Client: My target is a colicin E3-like ribonuclease domain-containing protein from Mycobacteriales, possibly just one domain of it.

Target sequence: MTYTPLPRDSPFLAGLERVSRNGGPHRFRDDDYIYEYDPTHGGELEIYNRQGYHRGVANVMTGEVIKPAVKGRRIDV

Starting nanobody: QVQLQESGGGLVQAGGSLRLSCAASEHFKPYLIAGWFRQAPGKEREFVAAINRIDGSTYYADSVKGRFTISRDNAKRTQYLQMSSLKPEDTAVYYCAATLEGDYPYSAEGYSYWGQGTQVTVSS

Here is the predicted structure of the unmutated complex.
């Protein structure tokens, strides 16, 4: 497992709102989705809808979807 | 707001071809399904074609099967609709659409983001 720190210069993340949290993964949002940074697997961005259900995995630099939703994967919103 | 921009519309003779493009703006929201819809004057907007960007699955309305081909260029954040053997009944405004959360790519209601439309006119 490779640990990859949150990139400082992601053009995609720059357009998102950073969510303040008491612990847990780095979280960002826009009007439609919640994004959590996963530093494992070389660094990925997990996408969740407003209800906290997983909707895909994106490239952290570009926001392009690279993996589909994982059934049953959730976060607390 | 998210921007999708269509291009490639125009006037063409029956039997001719056109290629429509839809480009997503830089930092466009994530999407999995890209689709095309069309609307002729006095008619309801109808599904034309869609593509899943990850696995390449394609979907077509029966009225265009064998004549239209949807494709993608993920590096350019662009999808294409190649239209061949065009008929006057293909005349419409063509809309690009995209969604991350659509389970049923045939319905306009499943698409979250829409372009402004491009006119295609097929003369007799």
């Amino acid at each position: 497992m490779t640990y990859t720190p949150l990139p400082r210069d992601s053009p995609f993340l720059a357009g998102l709102e950073r969510v303040s949290r008491n612990g847990g993964p780095h979280r960002f949002r826009d009007d439609d989705y919640i994004y959590e940074y996963d530093p494992t697997h070389g660094g990925e961005l997990e996408i969740y809808n407003r209800q906290g259900y997983h909707r895909g995995v994106a490239n952290v630099m570009t926001g392009e979807v690279i993996k589909p939703a994982v059934k049953g994967r959730r976060i607390d919103v | 707001q998210v921007q999708l921009q269509e291009s490639g519309g125009g006037l063409v003779q029956a039997g001719g071809s056109l290629r429509l493009s839809c480009a997503a703006s830089e930092h466009f929201k994530p999407y999995l399904i890209a689709g095309w819809f069309r609307q002729a004057p006095g008619k309801e907007r109808e599904f034309v074609a869609a593509i899943n960007r990850i696995d390449g699955s394609t979907y077509y309305a029966d009225s265009v099967k064998g004549r239209f081909t949807i494709s993608r260029d993920n590096a350019k954040r662009t999808q294409y609709l190649q239209m061949s053997s065009l008929k006057p009944e293909d005349t419409a405004v063509y809309y690009c659409a995209a969604t991350l959360e659509g389970d049923y790519p045939y319905s306009a209601e499943g698409y979250s983001y829409w372009g402004q439309g491009t006119q295609v006119t097929v003369s007799s």

How does the nanobody sit?

Consultant: All structures and binding outcomes here are computed, not measured, and numbering runs sequentially along each chain. In the binder's CDR1, H27 rests on the target's helical P11, K29 lies against D30 and forms a salt bridge with D32, and P30 meets Y33, Y35 and I47. In CDR2, I54 lies along the target's V65–K67 loop. In CDR3, L100 contacts Y33, I47, R55 and V65, E101 touches R55 and hydrogen-bonds to Y33, and Y113 hydrogen-bonds to D32.

Client: Take the binder's K29, by the target's aspartates, and I54, along that loop. Is binding lost with K29→R and I54→L?

Consultant: No, a gain is predicted, so this variant becomes the parent, the design that further mutations build on. R29 forms salt bridges with both D30 and D32, plausibly because arginine's broad charged tip can span two carboxylates. L54 contacts I66, K67 and P68. The two mutations share the credit.

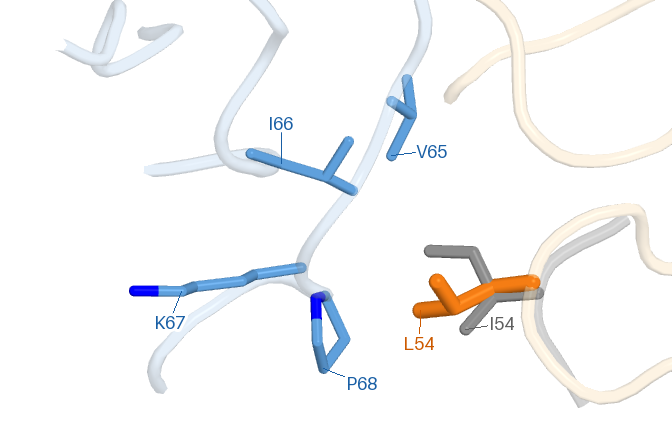
I54→L beside the target's V65 to P68, with the old side chain gray, the new one orange and target residues blue. In every panel, a dashed line is a polar contact in that particular model; the text counts only contacts that most of the models share.

Client: The binder's Y31 only grazes the target's V65. Is Y31→P bad news for binding?

Consultant: Yes, very bad news in the prediction, with no reliable docking. A second proline straight after P30 may force CDR1 out of shape.

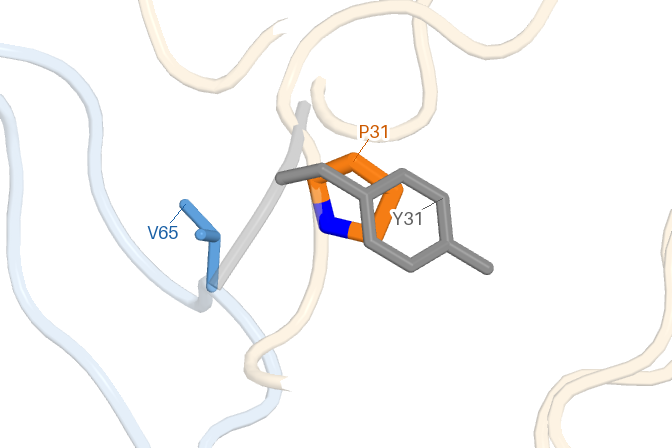
Y31→P near the target's V65, overlaid on the parent's pose.

Client: In the parent, H27 hydrogen-bonds to the target's P11 backbone and touches G15, F28 brushes F12, and R53 pairs with E64. Are H27→V, F28→L and R53→Y together better, worse or the same?

Consultant: About the same, as modelled, so the parent stays. V27 and L28 make only glancing contacts, and Y113 loses its bond to D32. Y53 rests on E64 and hydrogen-bonds to the V65 backbone, which may offset the losses.

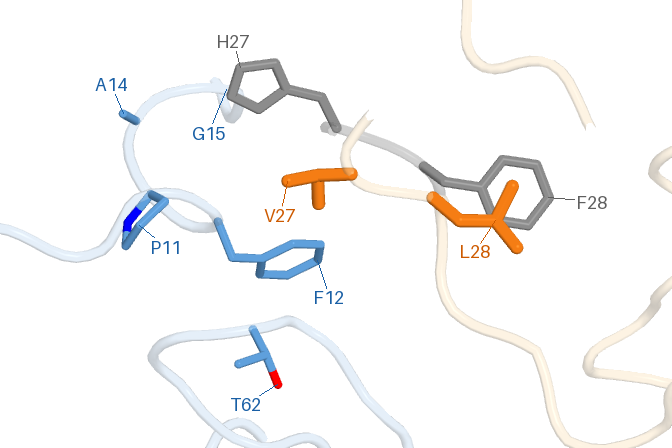
H27→V and F28→L near the target's P11, F12, G15 and T62.

Client: The parent's P30 sits against the target's F12, Y35 and I47, while G102 has no lasting contact. Would P30→I with G102→A lose grip?

Consultant: Yes, its grip is expected to loosen. I30 adds Y33 and A102 stays unengaged, but the pose shifts. R29 leaves both aspartates for the target's T62–E64 stretch. Losing those salt bridges probably outweighs the extra hydrophobic contact.

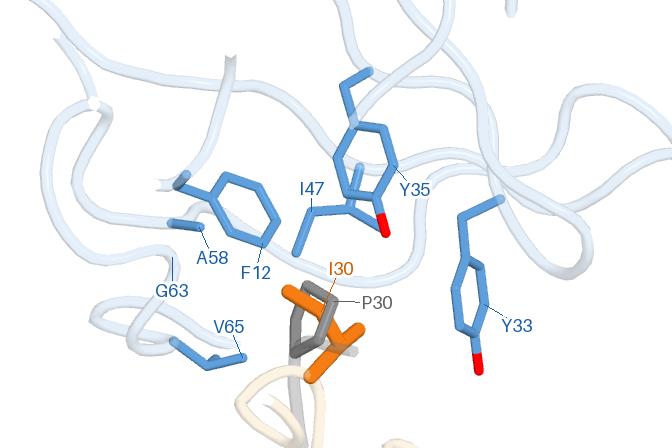
P30→I among the target's F12, Y33, Y35 and I47.

Client: The binder's R29 bridges D30 and D32, and L54 lies along I66 to P68. With R29→Y and L54→V, is binding tightened or loosened?

Consultant: Greatly loosened, by the look of the prediction, which finds no dependable pose. Tyrosine cannot form salt bridges and valine has less reach than leucine, so either could be responsible.

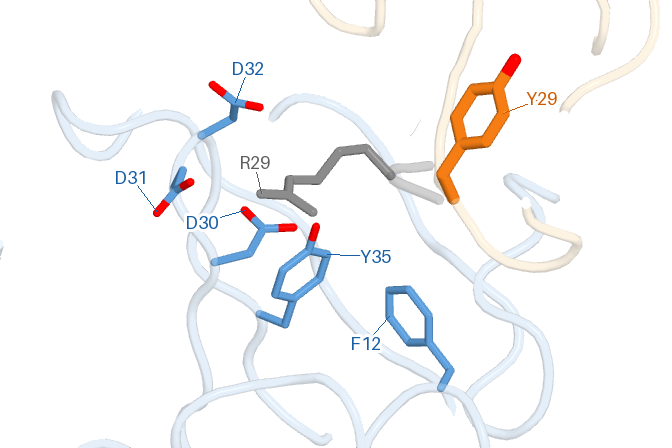
R29→Y near the target's D30, D32 and Y35.

Client: Assume R29→F and P30→Y are introduced, replacing the aspartates' partner and the proline against F12, Y35 and I47. Is binding predicted to drop?

Consultant: Yes, steeply, and the complex becomes uncertain. Phenylalanine offers the aspartates no charge, and tyrosine may be too large for proline's niche.

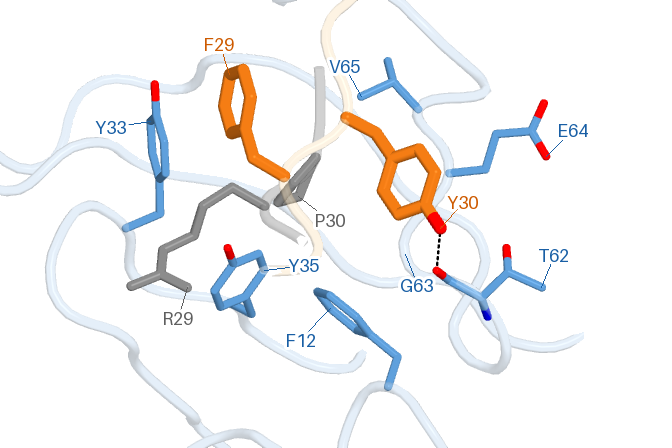
P30→Y and R29→F near the target's F12, Y33, Y35 and V65.

Client: The binder's P30 fills that niche, L54 follows the I66–P68 loop, and Y106 has no regular target partner. Is binding lost with P30→I, L54→I and Y106→V?

Consultant: Yes, predicted binding declines sharply, with no convincing placement. The starting design docks with isoleucine at 54, so I suspect P30→I, now in two weaker variants, though Y106→V could contribute.

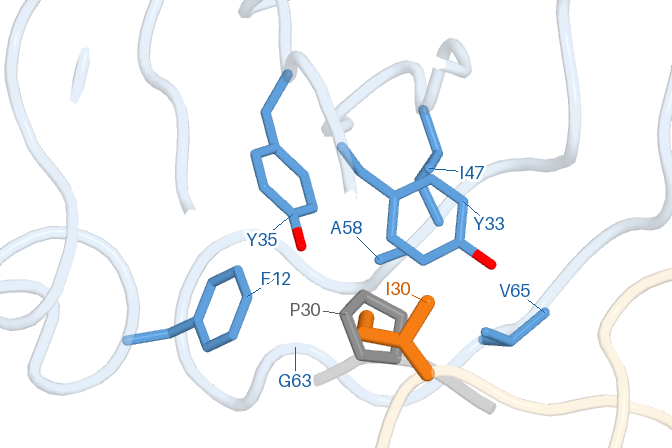
P30→I beside the target's F12, Y35, I47 and V65.

Client: The binder's H27 touches G15 and bonds to the P11 backbone, and Y31 skims V65. Are H27→F and Y31→L bad news?

Consultant: No, the prediction is very good news, and this is the new parent. F27 nestles against the target's P11, F12 and T62, while L31 still only skims V65. R29 sits more closely against D32, and L54 lets go of P68. A nonpolar ring plausibly suits the proline and phenylalanine better than histidine does, but L31's share cannot be separated.

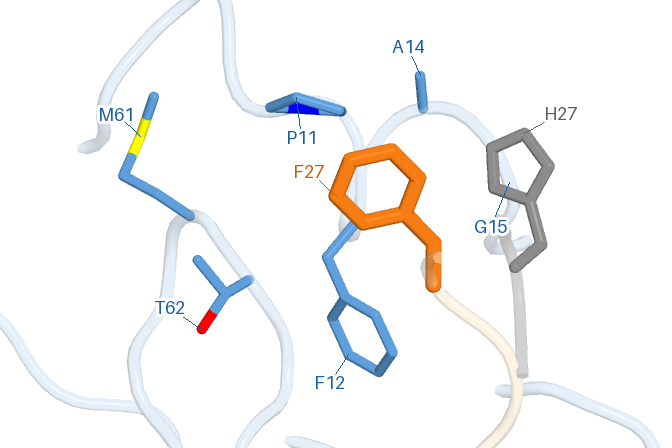
H27→F beside the target's P11, F12 and T62.

Client: Y104 in CDR3 makes no consistent target contact. Is Y104→R better, worse or the same?

Consultant: Better, as computed, and it is carried forward. R104 makes no consistent contact either, and E101 lies less snugly against the target's Y33. The contacts don't explain this gain.

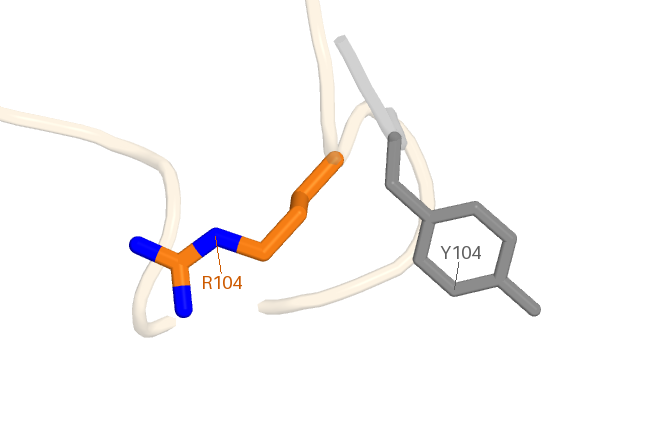
Y104→R, with no target residue near enough to be drawn.

Client: Besides P30 in its niche, the parent has E101 bonded to the target's Y33 and R55, and Y113 bonded to D32. Would P30→F, E101→M and Y113→T lose grip?

Consultant: Yes, the modelled grip loosens drastically, leaving no trustworthy pose. Phenylalanine may crowd the niche, methionine cannot pair with R55's charge, and threonine is probably too short to reach D32. Any of these could matter.

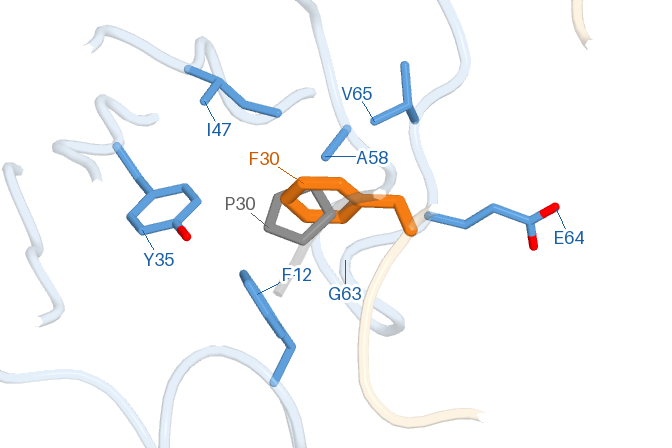
P30→F among the target's F12, Y35, I47 and V65.

Client: The binder's S112 lightly touches the target's Y33. With S112→K, is binding tightened or loosened?

Consultant: Much loosened, according to the prediction, even though K112 gains a salt bridge with D32. Across the interface, F27 loses F12 and T62. Accommodating lysine may pull CDR1 off that patch, and D32 already has R29 and Y113 as partners.

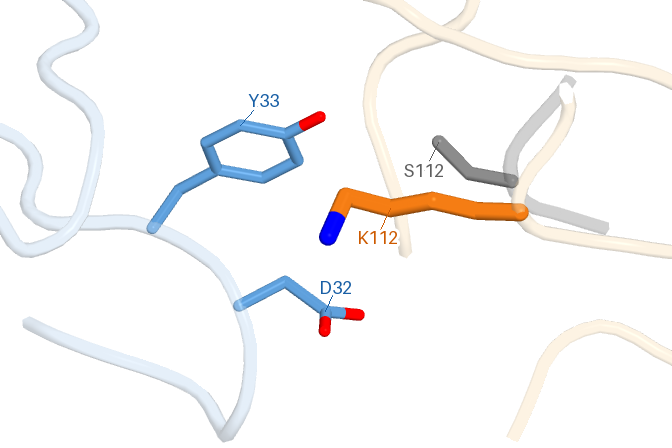
S112→K beside the target's D32 and Y33.

Client: The parent's F27 covers P11, F12 and T62, R29 holds both aspartates, and L32 grazes V65. Assuming F27→Y, R29→Q and L32→F, is binding predicted to drop?

Consultant: Yes, heavily, with no credible docking. Glutamine is polar but neutral, so the lost salt bridges are my main suspect, although the other mutations are not isolated.

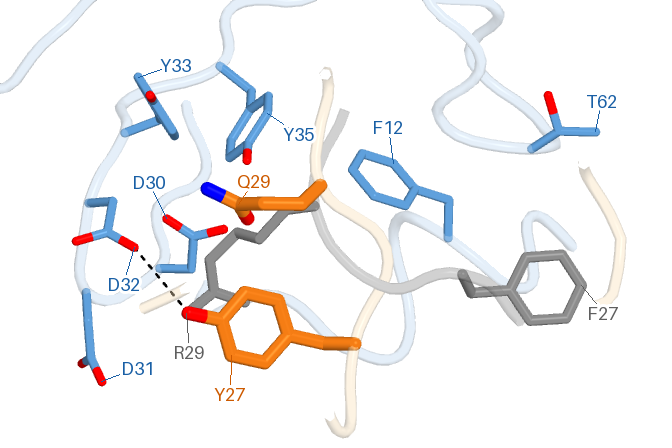
R29→Q and F27→Y near the target's F12, D30, D32 and T62.

Client: F27 has that same patch, and the binder's L100 lies against Y33, I47 and R55. Is binding lost with F27→I and L100→V?

Consultant: Yes, a severe decline is predicted, and no pose stands out. Both replacements are smaller and branch near the backbone, so they may leave gaps despite being hydrophobic.

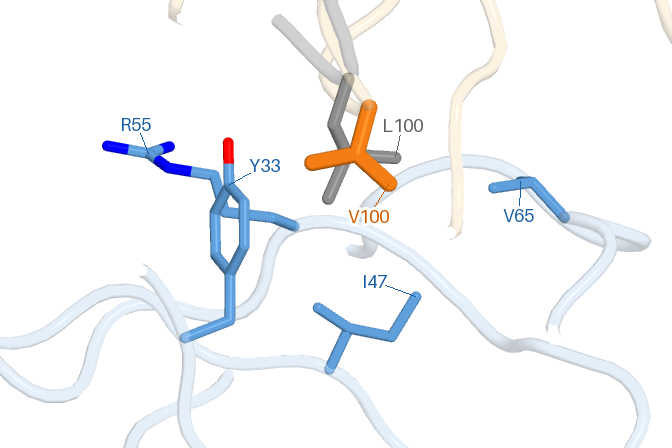
L100→V facing the target's Y33, I47, R55 and V65.

Client: The binder's L31 brushes V65, and L54 rests on I66 and K67. Are L31→F and L54→R bad news?

Consultant: Yes, very bad, as modelled, and the binder finds no settled position. Arginine would put positive charge beside the target's K67, which seems the likelier problem, since position 31 accommodates a ring in the starting design.

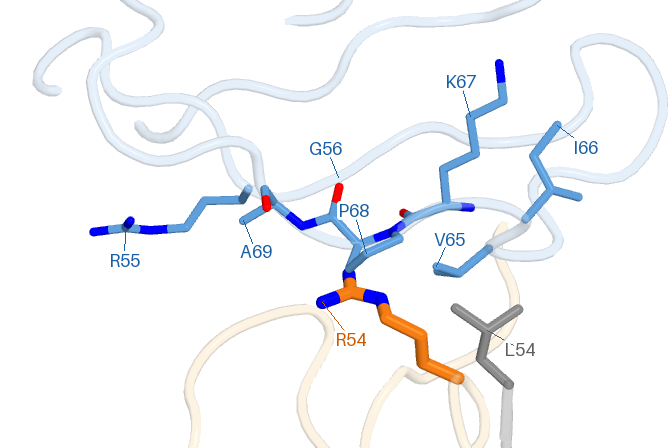
L54→R near the target's R55, I66 and K67, overlaid on the parent's pose.

Client: R29 pairs with the target's aspartates, and L100 covers Y33, I47 and R55. Is R29→E with L100→P better, worse or the same?

Consultant: Far worse in the prediction, without a believable complex. Glutamate should repel D30 and D32, while proline gives up leucine's reach and may bend CDR3.

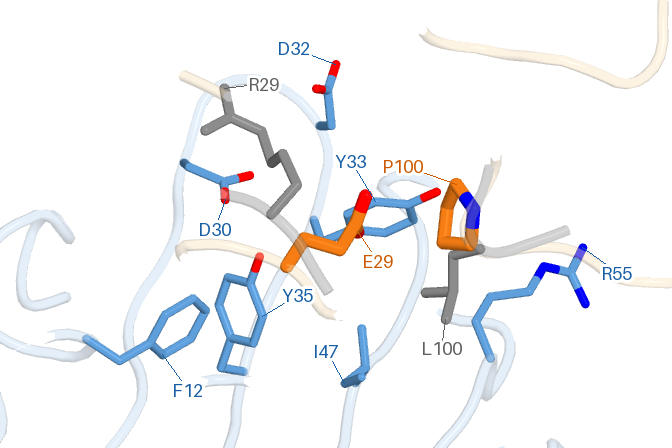
R29→E and L100→P near the target's D30, D32, Y33 and I47, overlaid on the parent's pose.

Client: The parent's F27 contacts P11, F12 and T62, R53 has been seen pairing with E64, and Y106 has no stable partner. Would F27→Y, R53→L and Y106→L lose grip?

Consultant: No, its grip is expected to tighten, so all three are kept. Y27 retains the same partners, suggesting that tyrosine was not the trouble alongside R29→Q. Neither leucine holds a target contact, the E64 salt bridge goes, and E101 lies less closely against R55. The contacts leave this improvement unexplained.

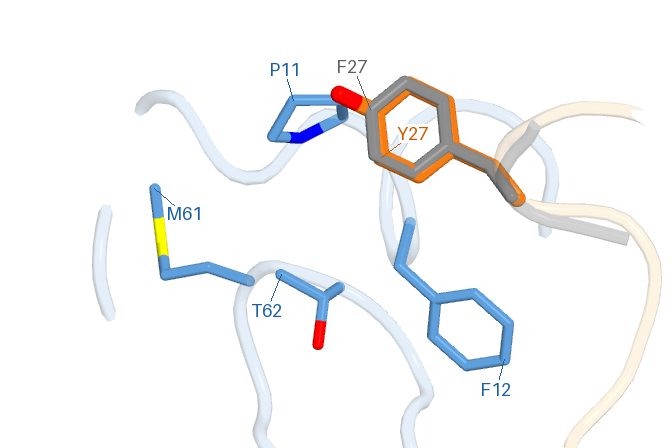
F27→Y beside the target's P11, F12, M61 and T62.

Client: Which design comes out best overall?

Consultant: That last variant, with a confidently modelled interface and far better predicted binding than the start. It carries H27→Y, K29→R, Y31→L, R53→L, I54→L, Y104→R and Y106→L.

Final sequence: QVQLQESGGGLVQAGGSLRLSCAASEYFRPLLIAGWFRQAPGKEREFVAAINLLDGSTYYADSVKGRFTISRDNAKRTQYLQMSSLKPEDTAVYYCAATLEGDRPLSAEGYSYWGQGTQVTVSS

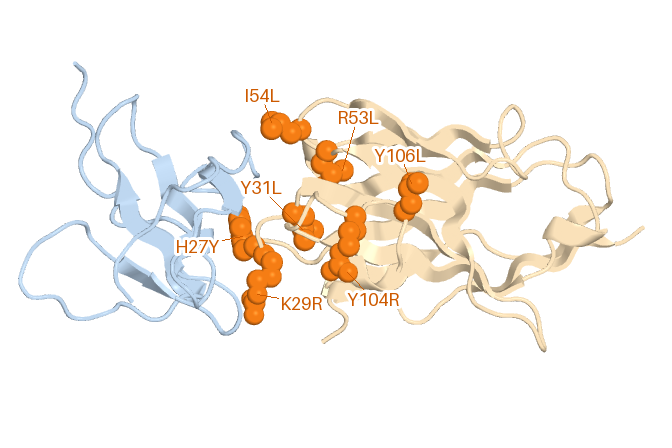
The final complex, with the target pale blue, the binder pale orange and side chains that differ from the start as orange spheres.

Client: What does this target want from a binder?

Consultant: The predictions favor an aromatic ring at binder position 27 against P11, F12 and T62, arginine at 29 for D30 and D32, and compact proline at 30 against F12, Y35 and I47. They favor leucine at 54 along I66 and K67, and at 100 against Y33, I47 and R55. E101 and Y113 supply polar bonds to Y33, R55 and D32, while the salt bridge from 53 appears dispensable.

They disfavor proline at 31 and lysine at 112, each damaging alone. Evidence from combined mutations also argues against neutral or acidic residues at 29, larger ones at 30, smaller ones at 100, and arginine at 54.